# Shaping a nanobody against a GIY-YIG domain protein

A phenylalanine in a loop near the N terminus was the landmark of this site on a GIY-YIG domain-containing protein from Hyphomicrobiales. The starting nanobody surrounded its ring with CDR1, CDR2 and framework side chains, while CDR3 lay along neighboring strands. All structures and binding outcomes here were predicted by computer, and none was measured.

Target sequence: MSNLPFRPYTSVSPPTILWHGQSGVRYPFELWPIGTVFRDHPGVYIFCKPAANGNWDAVYIGETKSFQSRLTDGLAQHHQWVSIVHCGASHLCVMHVPGGLTLRERIETDLRRHIKTPCNLQ

Starting nanobody: QVQLVETGGGLVQTGGSLRLSCKASGRTSDINVMGWFRQAPGKERDFVAKILLQLGIITYADSVKGRFTISRDNASNMVYLLMNNLKPEDTAVYYCAATTVIVQDQNRAESYDYWGQGTQVTVSS

Predicted starting complex, target first:
Amino acid sequence: MSNLPFRPYTSVSPPTILWHGQSGVRYPFELWPIGTVFRDHPGVYIFCKPAANGNWDAVYIGETKSFQSRLTDGLAQHHQWVSIVHCGASHLCVMHVPGGLTLRERIETDLRRHIKTPCNLQ
Amino acid sequence: QVQLVETGGGLVQTGGSLRLSCKASGRTSDINVMGWFRQAPGKERDFVAKILLQLGIITYADSVKGRFTISRDNASNMVYLLMNNLKPEDTAVYYCAATTVIVQDQNRAESYDYWGQGTQVTVSS
Repeated sequence: MSNLPFRPYTSVSPPTILWHGQSGVRYPFELWPIGTVFRDHPGVYIFCKPAANGNWDAVYIGETKSFQSRLTDGLAQHHQWVSIVHCGASHLCVMHVPGGLTLRERIETDLRRHIKTPCNLQ
Repeated sequence: QVQLVETGGGLVQTGGSLRLSCKASGRTSDINVMGWFRQAPGKERDFVAKILLQLGIITYADSVKGRFTISRDNASNMVYLLMNNLKPEDTAVYYCAATTVIVQDQNRAESYDYWGQGTQVTVSS
């Protein structure tokens, strides 16, 4: 038996999705449903949804010193939450970025310059 | 390393049906996206359908919506393409494709790392 089964539909480990920055860097994000409980890690996040053509649309791109604070405990108080919900986001991508605010802001900017968010202009 | 093998192609009359099968073997637990592409003579490979295995999200090209159905059997590592109401325009070599990561543009052939050998589908008028 050389074959392993495909991963279960409800696998505990998320798939990776690559988002491109204007620099040409491909950033690996974990792709989770909205409502996922996150640990206290800093990084960059993208609210997104699947589009009708099967590609992924970004709704909002941000950074935080704490995924737990911004995306779990404070999700409903997120400053863009009403707009994010109105635009139909269903998923939340996260990428752990240790190393401080300057690096997180550089990555956020690189992504924002390439990735359009037409429903929720940034 | 992943290997993909397509079966089920053949000759069929307009309005007929075929079911294509794709068997995945090797490190199949790493696969997150499987899809079908087709290539008519002198043309590039065109997207037909895909399934995001962990998320269960299914997408079809507009030209096949309502006629084609993609499905899977996780226990057997199979992905299927049921093609109903076939037209001469569906004549092509059909390829199964797979990859381990999701990308923003998952409808391009360049986004897939693994490919089967292809199976010919010919729809006669």

Numbering runs sequentially along each chain rather than following an antibody scheme. Residues belong to the nanobody unless assigned to the target.

## CDR2 and its neighbors

The first variant had tyrosine in place of Lys50, which hydrogen-bonded to the backbone of target Gly54, and asparagine in place of Gly56, which grazed target Tyr9. Predicted affinity decreased sharply, and no reliable complex emerged. Tyrosine may not have reproduced the lysine's flexible reach, or the loop may have needed its glycine.

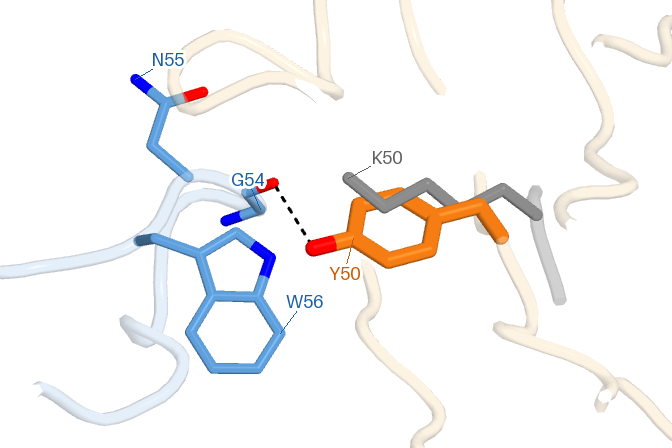
Tyrosine in place of Lys50 near target Gly54, Asn55 and Trp56, with the old side chain gray, the new one orange and target residues blue. Dashes in these pictures mark polar contacts in a single prediction; the text counts only contacts that most of the models share.

Leu53 rested against target Phe6. Tryptophan in its place scored below the starting design and left the binding mode uncertain. The large indole probably did not fit the crowded space around the ring.

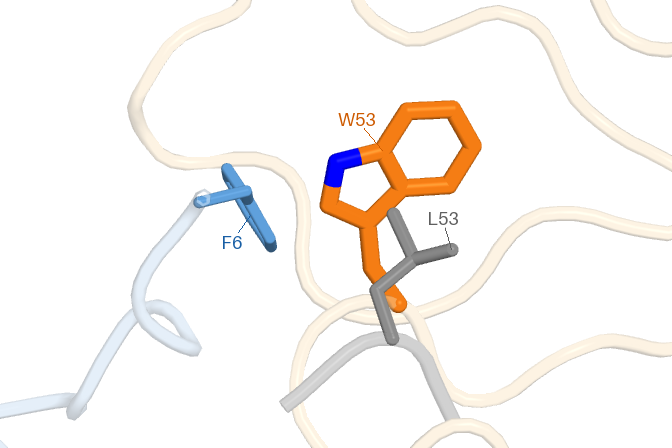
Tryptophan in place of Leu53, beside target Phe6.

## CDR1 and the target's N-terminal loop

Proline was tried in place of Thr28, which touched target Phe6 and hydrogen-bonded to the backbone of target Leu4. Predicted affinity was essentially unchanged, and the starting design stayed. The proline made no lasting contact, suggesting that the threonine's bond was dispensable.

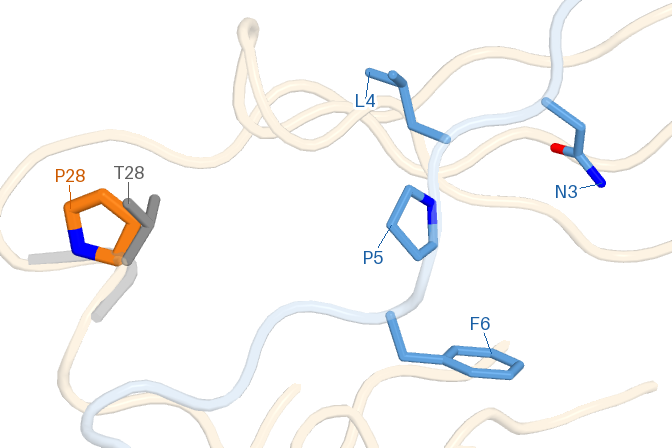
Proline in place of Thr28, with target residues Asn3 to Phe6.

The same proline was then combined with glutamine in place of Asn32, which only brushed target Arg7 and Pro15. This variant scored far above the start and became the best design so far. Pro28 now met target Phe6 and Gln32 lay against target Pro15, although Asp105 loosened its contact with target Asn55. Since proline alone had been neutral, the gain pointed to glutamine's longer reach, possibly in cooperation with the proline.

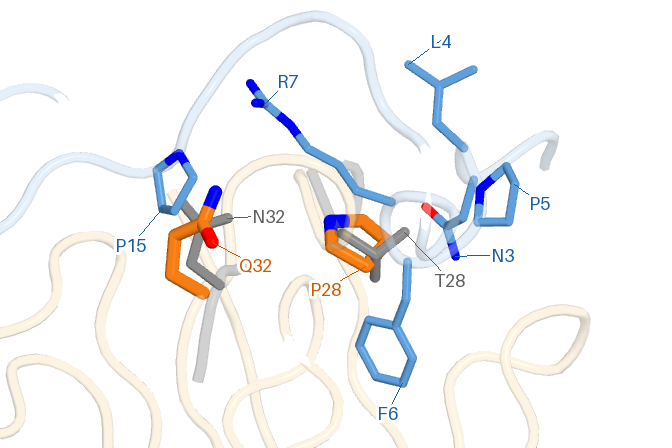
Proline in place of Thr28 and glutamine in place of Asn32, with target Phe6, Arg7 and Pro15.

## The strands and the flanking loops

Ile102 touched target Pro15 and Ile17 and paired its backbone with target Thr16 and Leu18, while Asn107 bonded to the backbone of target Asn53. Aspartate in place of Ile102, with tyrosine in place of Asn107, was expected to reduce affinity greatly. No dependable pose was found. Burying a charge against nonpolar residues was a plausible cause, though the tyrosine could also have contributed.

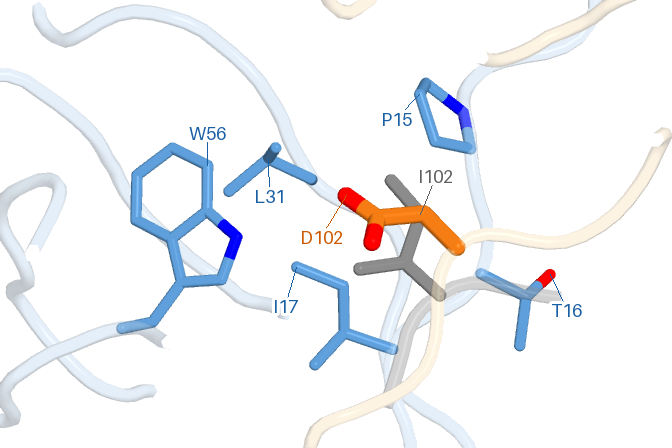
Aspartate in place of Ile102, near target Pro15, Thr16 and Ile17.

Threonine returned in place of Pro28, beside target Phe6, along with glutamate in place of Arg108, which had no stable target contact. The pair scored far below the best design so far. Thr28 recovered its bond to target Leu4, Glu108 stayed unengaged, and Thr59 lost touch with target Asn53. These contacts did little to explain the drop.

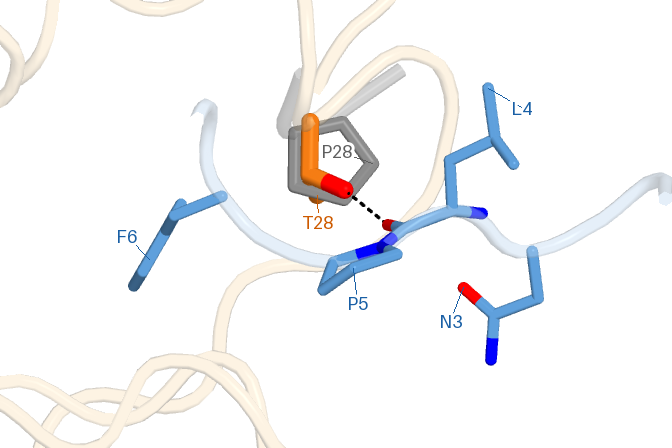
Threonine in place of Pro28, with target residues Asn3 to Phe6.

Another variant carried methionine in place of Leu52, which leaned on target Trp56, and valine in place of Gln104, which touched target Trp19 and paired with the backbone of target Trp56. Predicted affinity decreased steeply, and the complex could not be placed with confidence. Valine could keep a backbone bond but may have been too short to reach target Trp19.

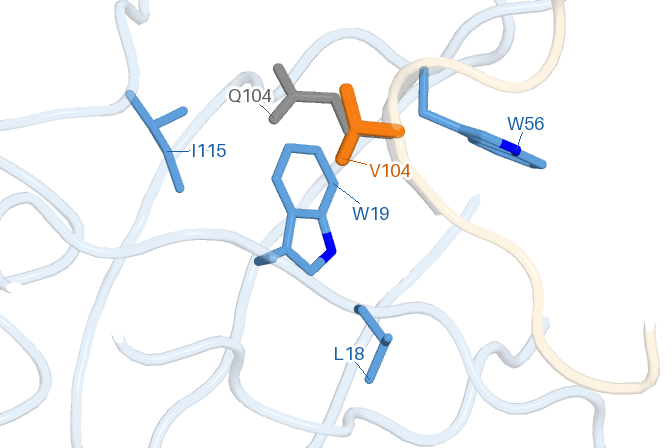
Valine in place of Gln104, near target Leu18, Trp19 and Trp56.

Methionine in place of Leu52 was also paired with aspartate in place of Thr59, a neighbor of target Asn53 and Gly54. This variant scored far below the best design so far, without a trustworthy pose. A carboxylate might have been repelled by the target loop's backbone oxygens, but the methionine remained a suspect too.

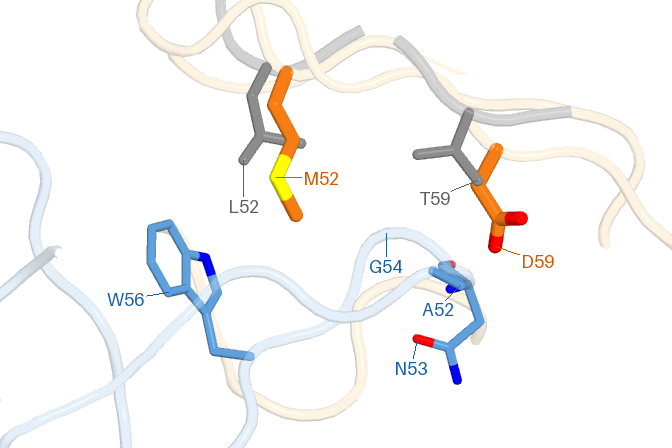
Aspartate in place of Thr59 and methionine in place of Leu52, with target Asn53, Gly54 and Trp56.

Serine in place of Gly56, near target Tyr9, came with leucine in place of Asp105, a hydrogen-bond partner of target Asn55. Together they were expected to reduce affinity severely, and the pose was unresolved. Leucine's side chain cannot hydrogen-bond, although losing the glycine may also have mattered.

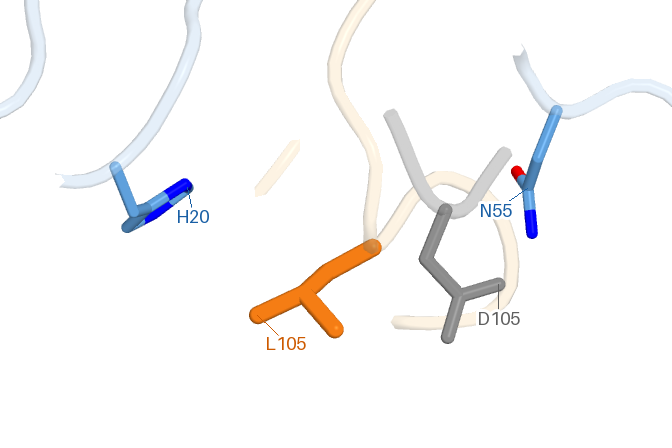
Leucine in place of Asp105, near target His20 and Asn55.

Tyrosine in place of Gly56 was combined with glutamate in place of Thr59, altering the residues facing target Tyr9 and target Asn53 and Gly54, respectively. Predicted affinity again decreased greatly, with no credible complex. Every variant lacking Gly56 or acidic at position 59 had fared badly, but neither change was tested alone.

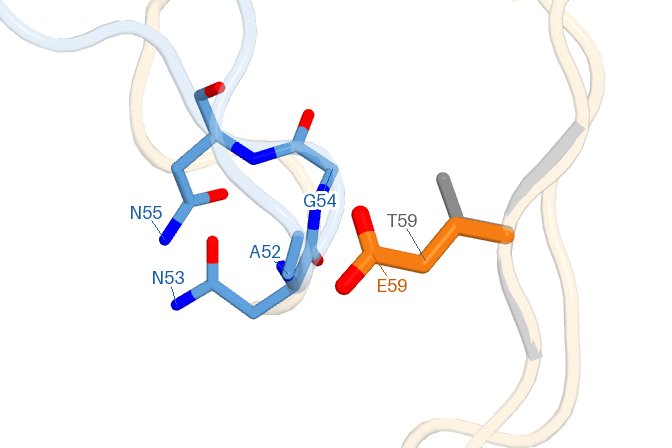
Glutamate in place of Thr59, laid onto the earlier design's pose, with target residues Ala52 to Asn55.

## The outer part of CDR3

Ala109 had no persistent contact with the target. With proline in its place, predicted affinity increased, and this variant became the best design so far. Pro109 also stayed clear of the target, but Gln104 gained side-chain contact with target Trp56 and another hydrogen bond to its backbone, and Asp105 settled against target Asn55 again. Proline restricts backbone rotation, so it may have held CDR3 in a suitable shape.

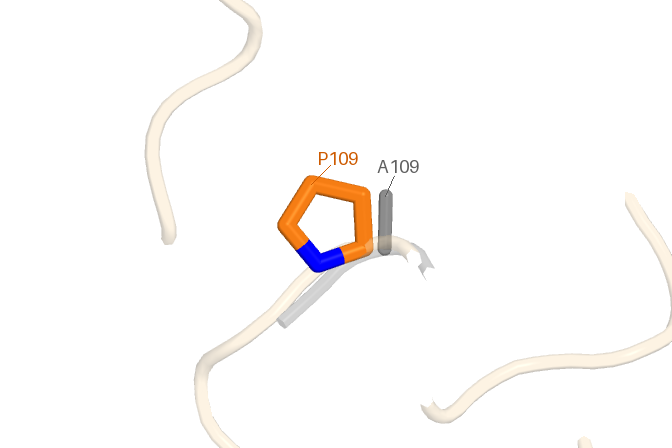
Proline in place of Ala109, with no target residue close enough to be drawn.

## Around target Phe6

Alanine in place of Pro28, which by now touched target Asn3 and Phe6, scored level with the best design so far and was not kept. Ala28 still met the ring, and new backbone bonds joined Gly26 and Ala28 to target Leu4, and Ser29 to target Pro5. These may have offset the lost rigidity.

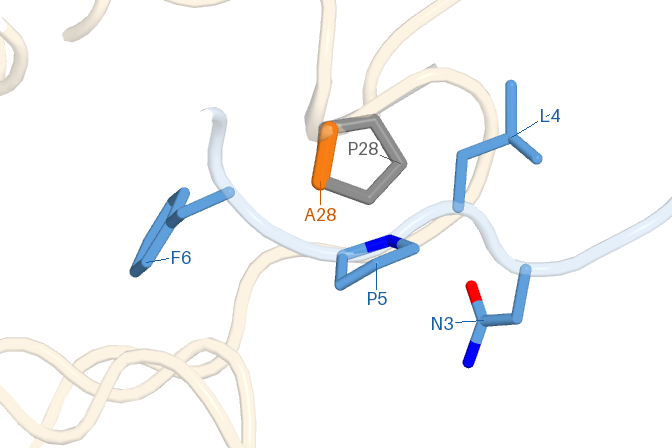
Alanine in place of Pro28, with target residues Asn3 to Phe6.

Leucine in place of Arg27, which had no firm target contact, accompanied tryptophan in place of Ile31, at the fringe of target Phe6. Predicted affinity decreased markedly. Neither new residue engaged the target, the pose shifted, Ala24 and Pro28 left target Phe6, and Pro28 also left target Asn3. The mutations probably distorted CDR1.

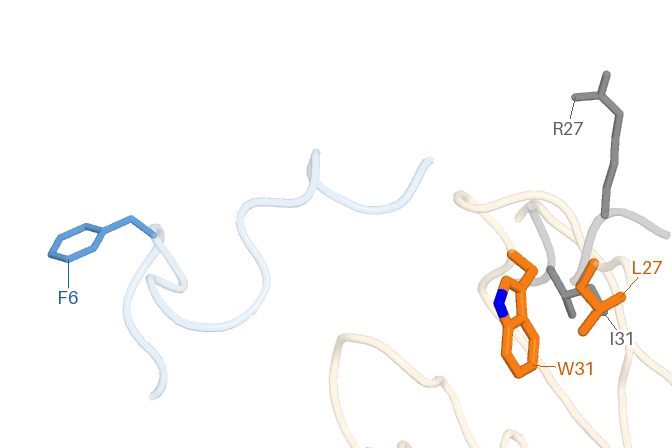
Tryptophan in place of Ile31 and leucine in place of Arg27, with target Phe6.

## CDR3 along the strands

Gln104 lay against target Trp19 and Trp56 and hydrogen-bonded to the latter's backbone. Methionine in its place scored far below the best design so far and gave no convincing pose. Because methionine is similar in length, the result suggested that the polar amide mattered, consistent with the earlier valine variant.

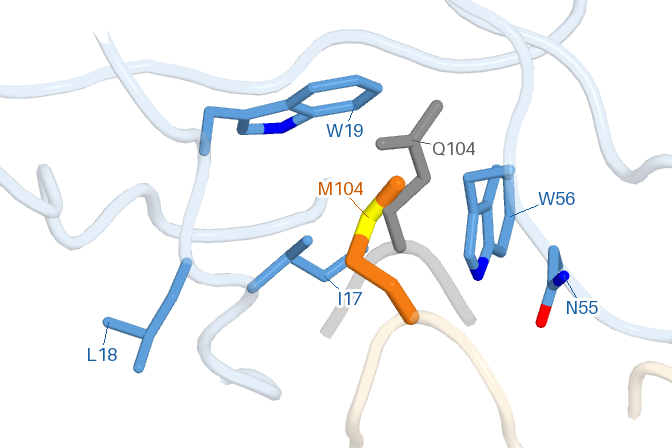
Methionine in place of Gln104, near target Trp19, Asn55 and Trp56.

Threonine in place of Ile58, which made no regular target contact, was tested with glutamate in place of Val103, which touched target Leu18. The combination was expected to reduce affinity substantially. Glu103 kept that contact, adding a hydrogen bond to target His20 and a salt bridge to target Arg26, but Gln104 lost its side-chain hold on target Trp56. The new polar bonds may not have repaid that loss, or Thr58, still away from the target, may have unsettled CDR2.

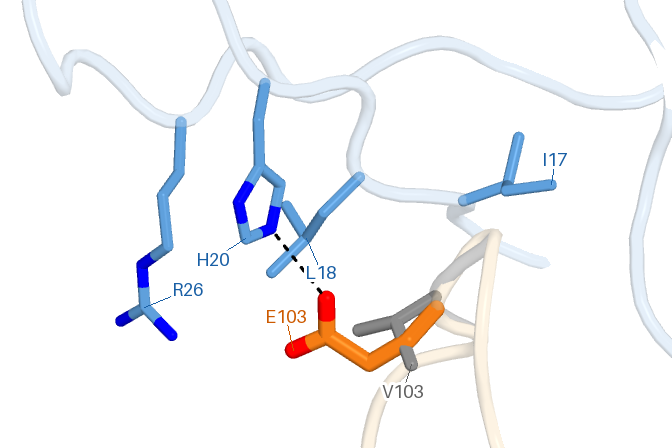
Glutamate in place of Val103, with target Leu18, His20 and Arg26.

## Target Trp56 and the CDR1 edge

Methionine in place of Gln32, against target Pro15, was joined by tyrosine in place of Ile57, against target Trp56. Predicted affinity decreased by a wide margin. Tyr57 reached target Pro50 and Trp56, but Met32 disengaged, and Ala24 and Pro28 lost their hold on the target's N-terminal loop. The added aromatic contact apparently could not compensate for a loosened CDR1.

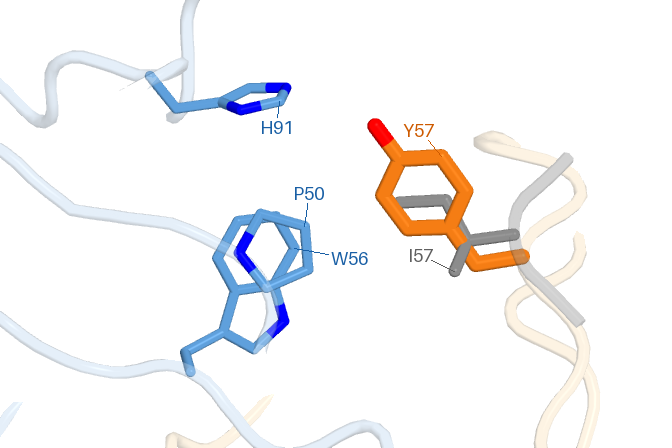
Tyrosine in place of Ile57, with target Pro50, Trp56 and His91.

Gly26 bonded through its backbone to target Asn3, and Leu52 still touched target Trp56. Histidine in place of Gly26, with isoleucine in place of Leu52, scored below the best design so far. Ile52 kept its contact, but His26 made none, and the pose shifted, again separating Ala24 and Pro28 from the target. CDR1 may have needed glycine's flexibility, though the mutations were not tested separately.

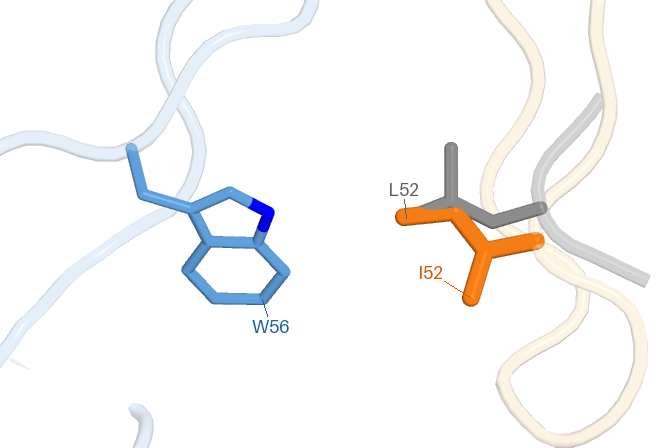
Isoleucine in place of Leu52, beside target Trp56.

Aspartate in place of Leu52, at target Trp56, came with serine in place of Thr99, which lacked a consistent target contact. The pair was expected to enhance affinity and was kept. Neither new residue engaged the target. Leu55 and Ile57 also left target Trp56, and Met34 left target Phe6. In exchange, Gln32 and Gln54 hydrogen-bonded to target Arg7, and Ser29 paired with the backbone of target Pro5. The loops seemed to have resettled toward the N-terminal segment, but neither mutation could be credited alone.

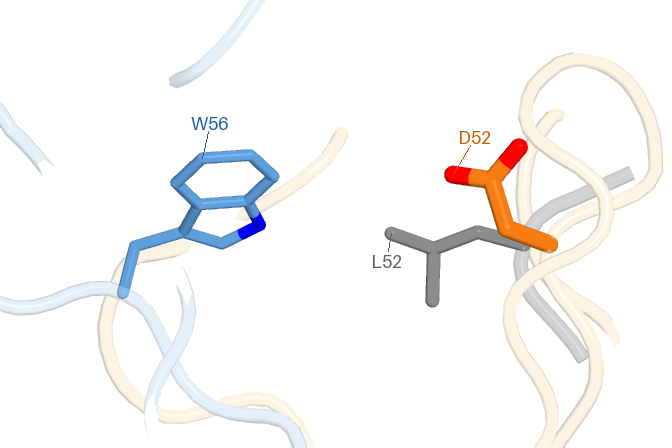
Aspartate in place of Leu52, near target Trp56.

## The resulting interface

That variant was the best overall, scoring far above the start with a confidently predicted interface. It carried Pro28, Gln32, Asp52, Ser99 and Pro109.

Final nanobody: QVQLVETGGGLVQTGGSLRLSCKASGRPSDIQVMGWFRQAPGKERDFVAKIDLQLGIITYADSVKGRFTISRDNASNMVYLLMNNLKPEDTAVYYCAASTVIVQDQNRPESYDYWGQGTQVTVSS

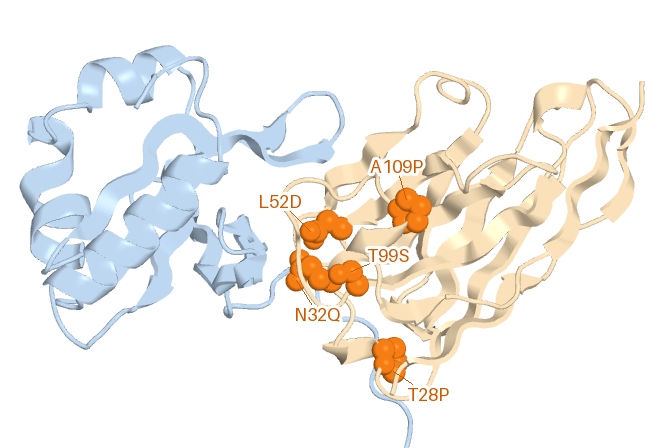
The final complex, with the target pale blue, the nanobody pale orange and side chains that differ from the start as orange spheres.

The predictions favored enclosing target Phe6 with modestly sized side chains: Ala24, Pro28, Ile31, Leu53, Asn74, Asn77 and Val79. Alanine served about as well as proline at position 28. Glutamines at 32 and 54 suited target Arg7 and Pro15, offering both hydrogen bonds and surface contact.

Along the strands, the favored designs kept nonpolar Val101, Ile102 and Val103 against target Pro15 to Leu18, glutamine at 104 between target Trp19 and Trp56, and a supporting proline at 109. Polar Lys50, Thr59, Asp105 and Asn107 met target Asn53 to Asn55, whereas hydrophobic CDR2 contact with target Trp56 appeared dispensable.

The predictions argued most directly against tryptophan at 53 and methionine at 104. With less certainty, since these mutations came in pairs, they also disfavored added bulk in CDR1 at 26 or 31, replacing Gly56, and acidic residues at 59, 102, 103 or 108.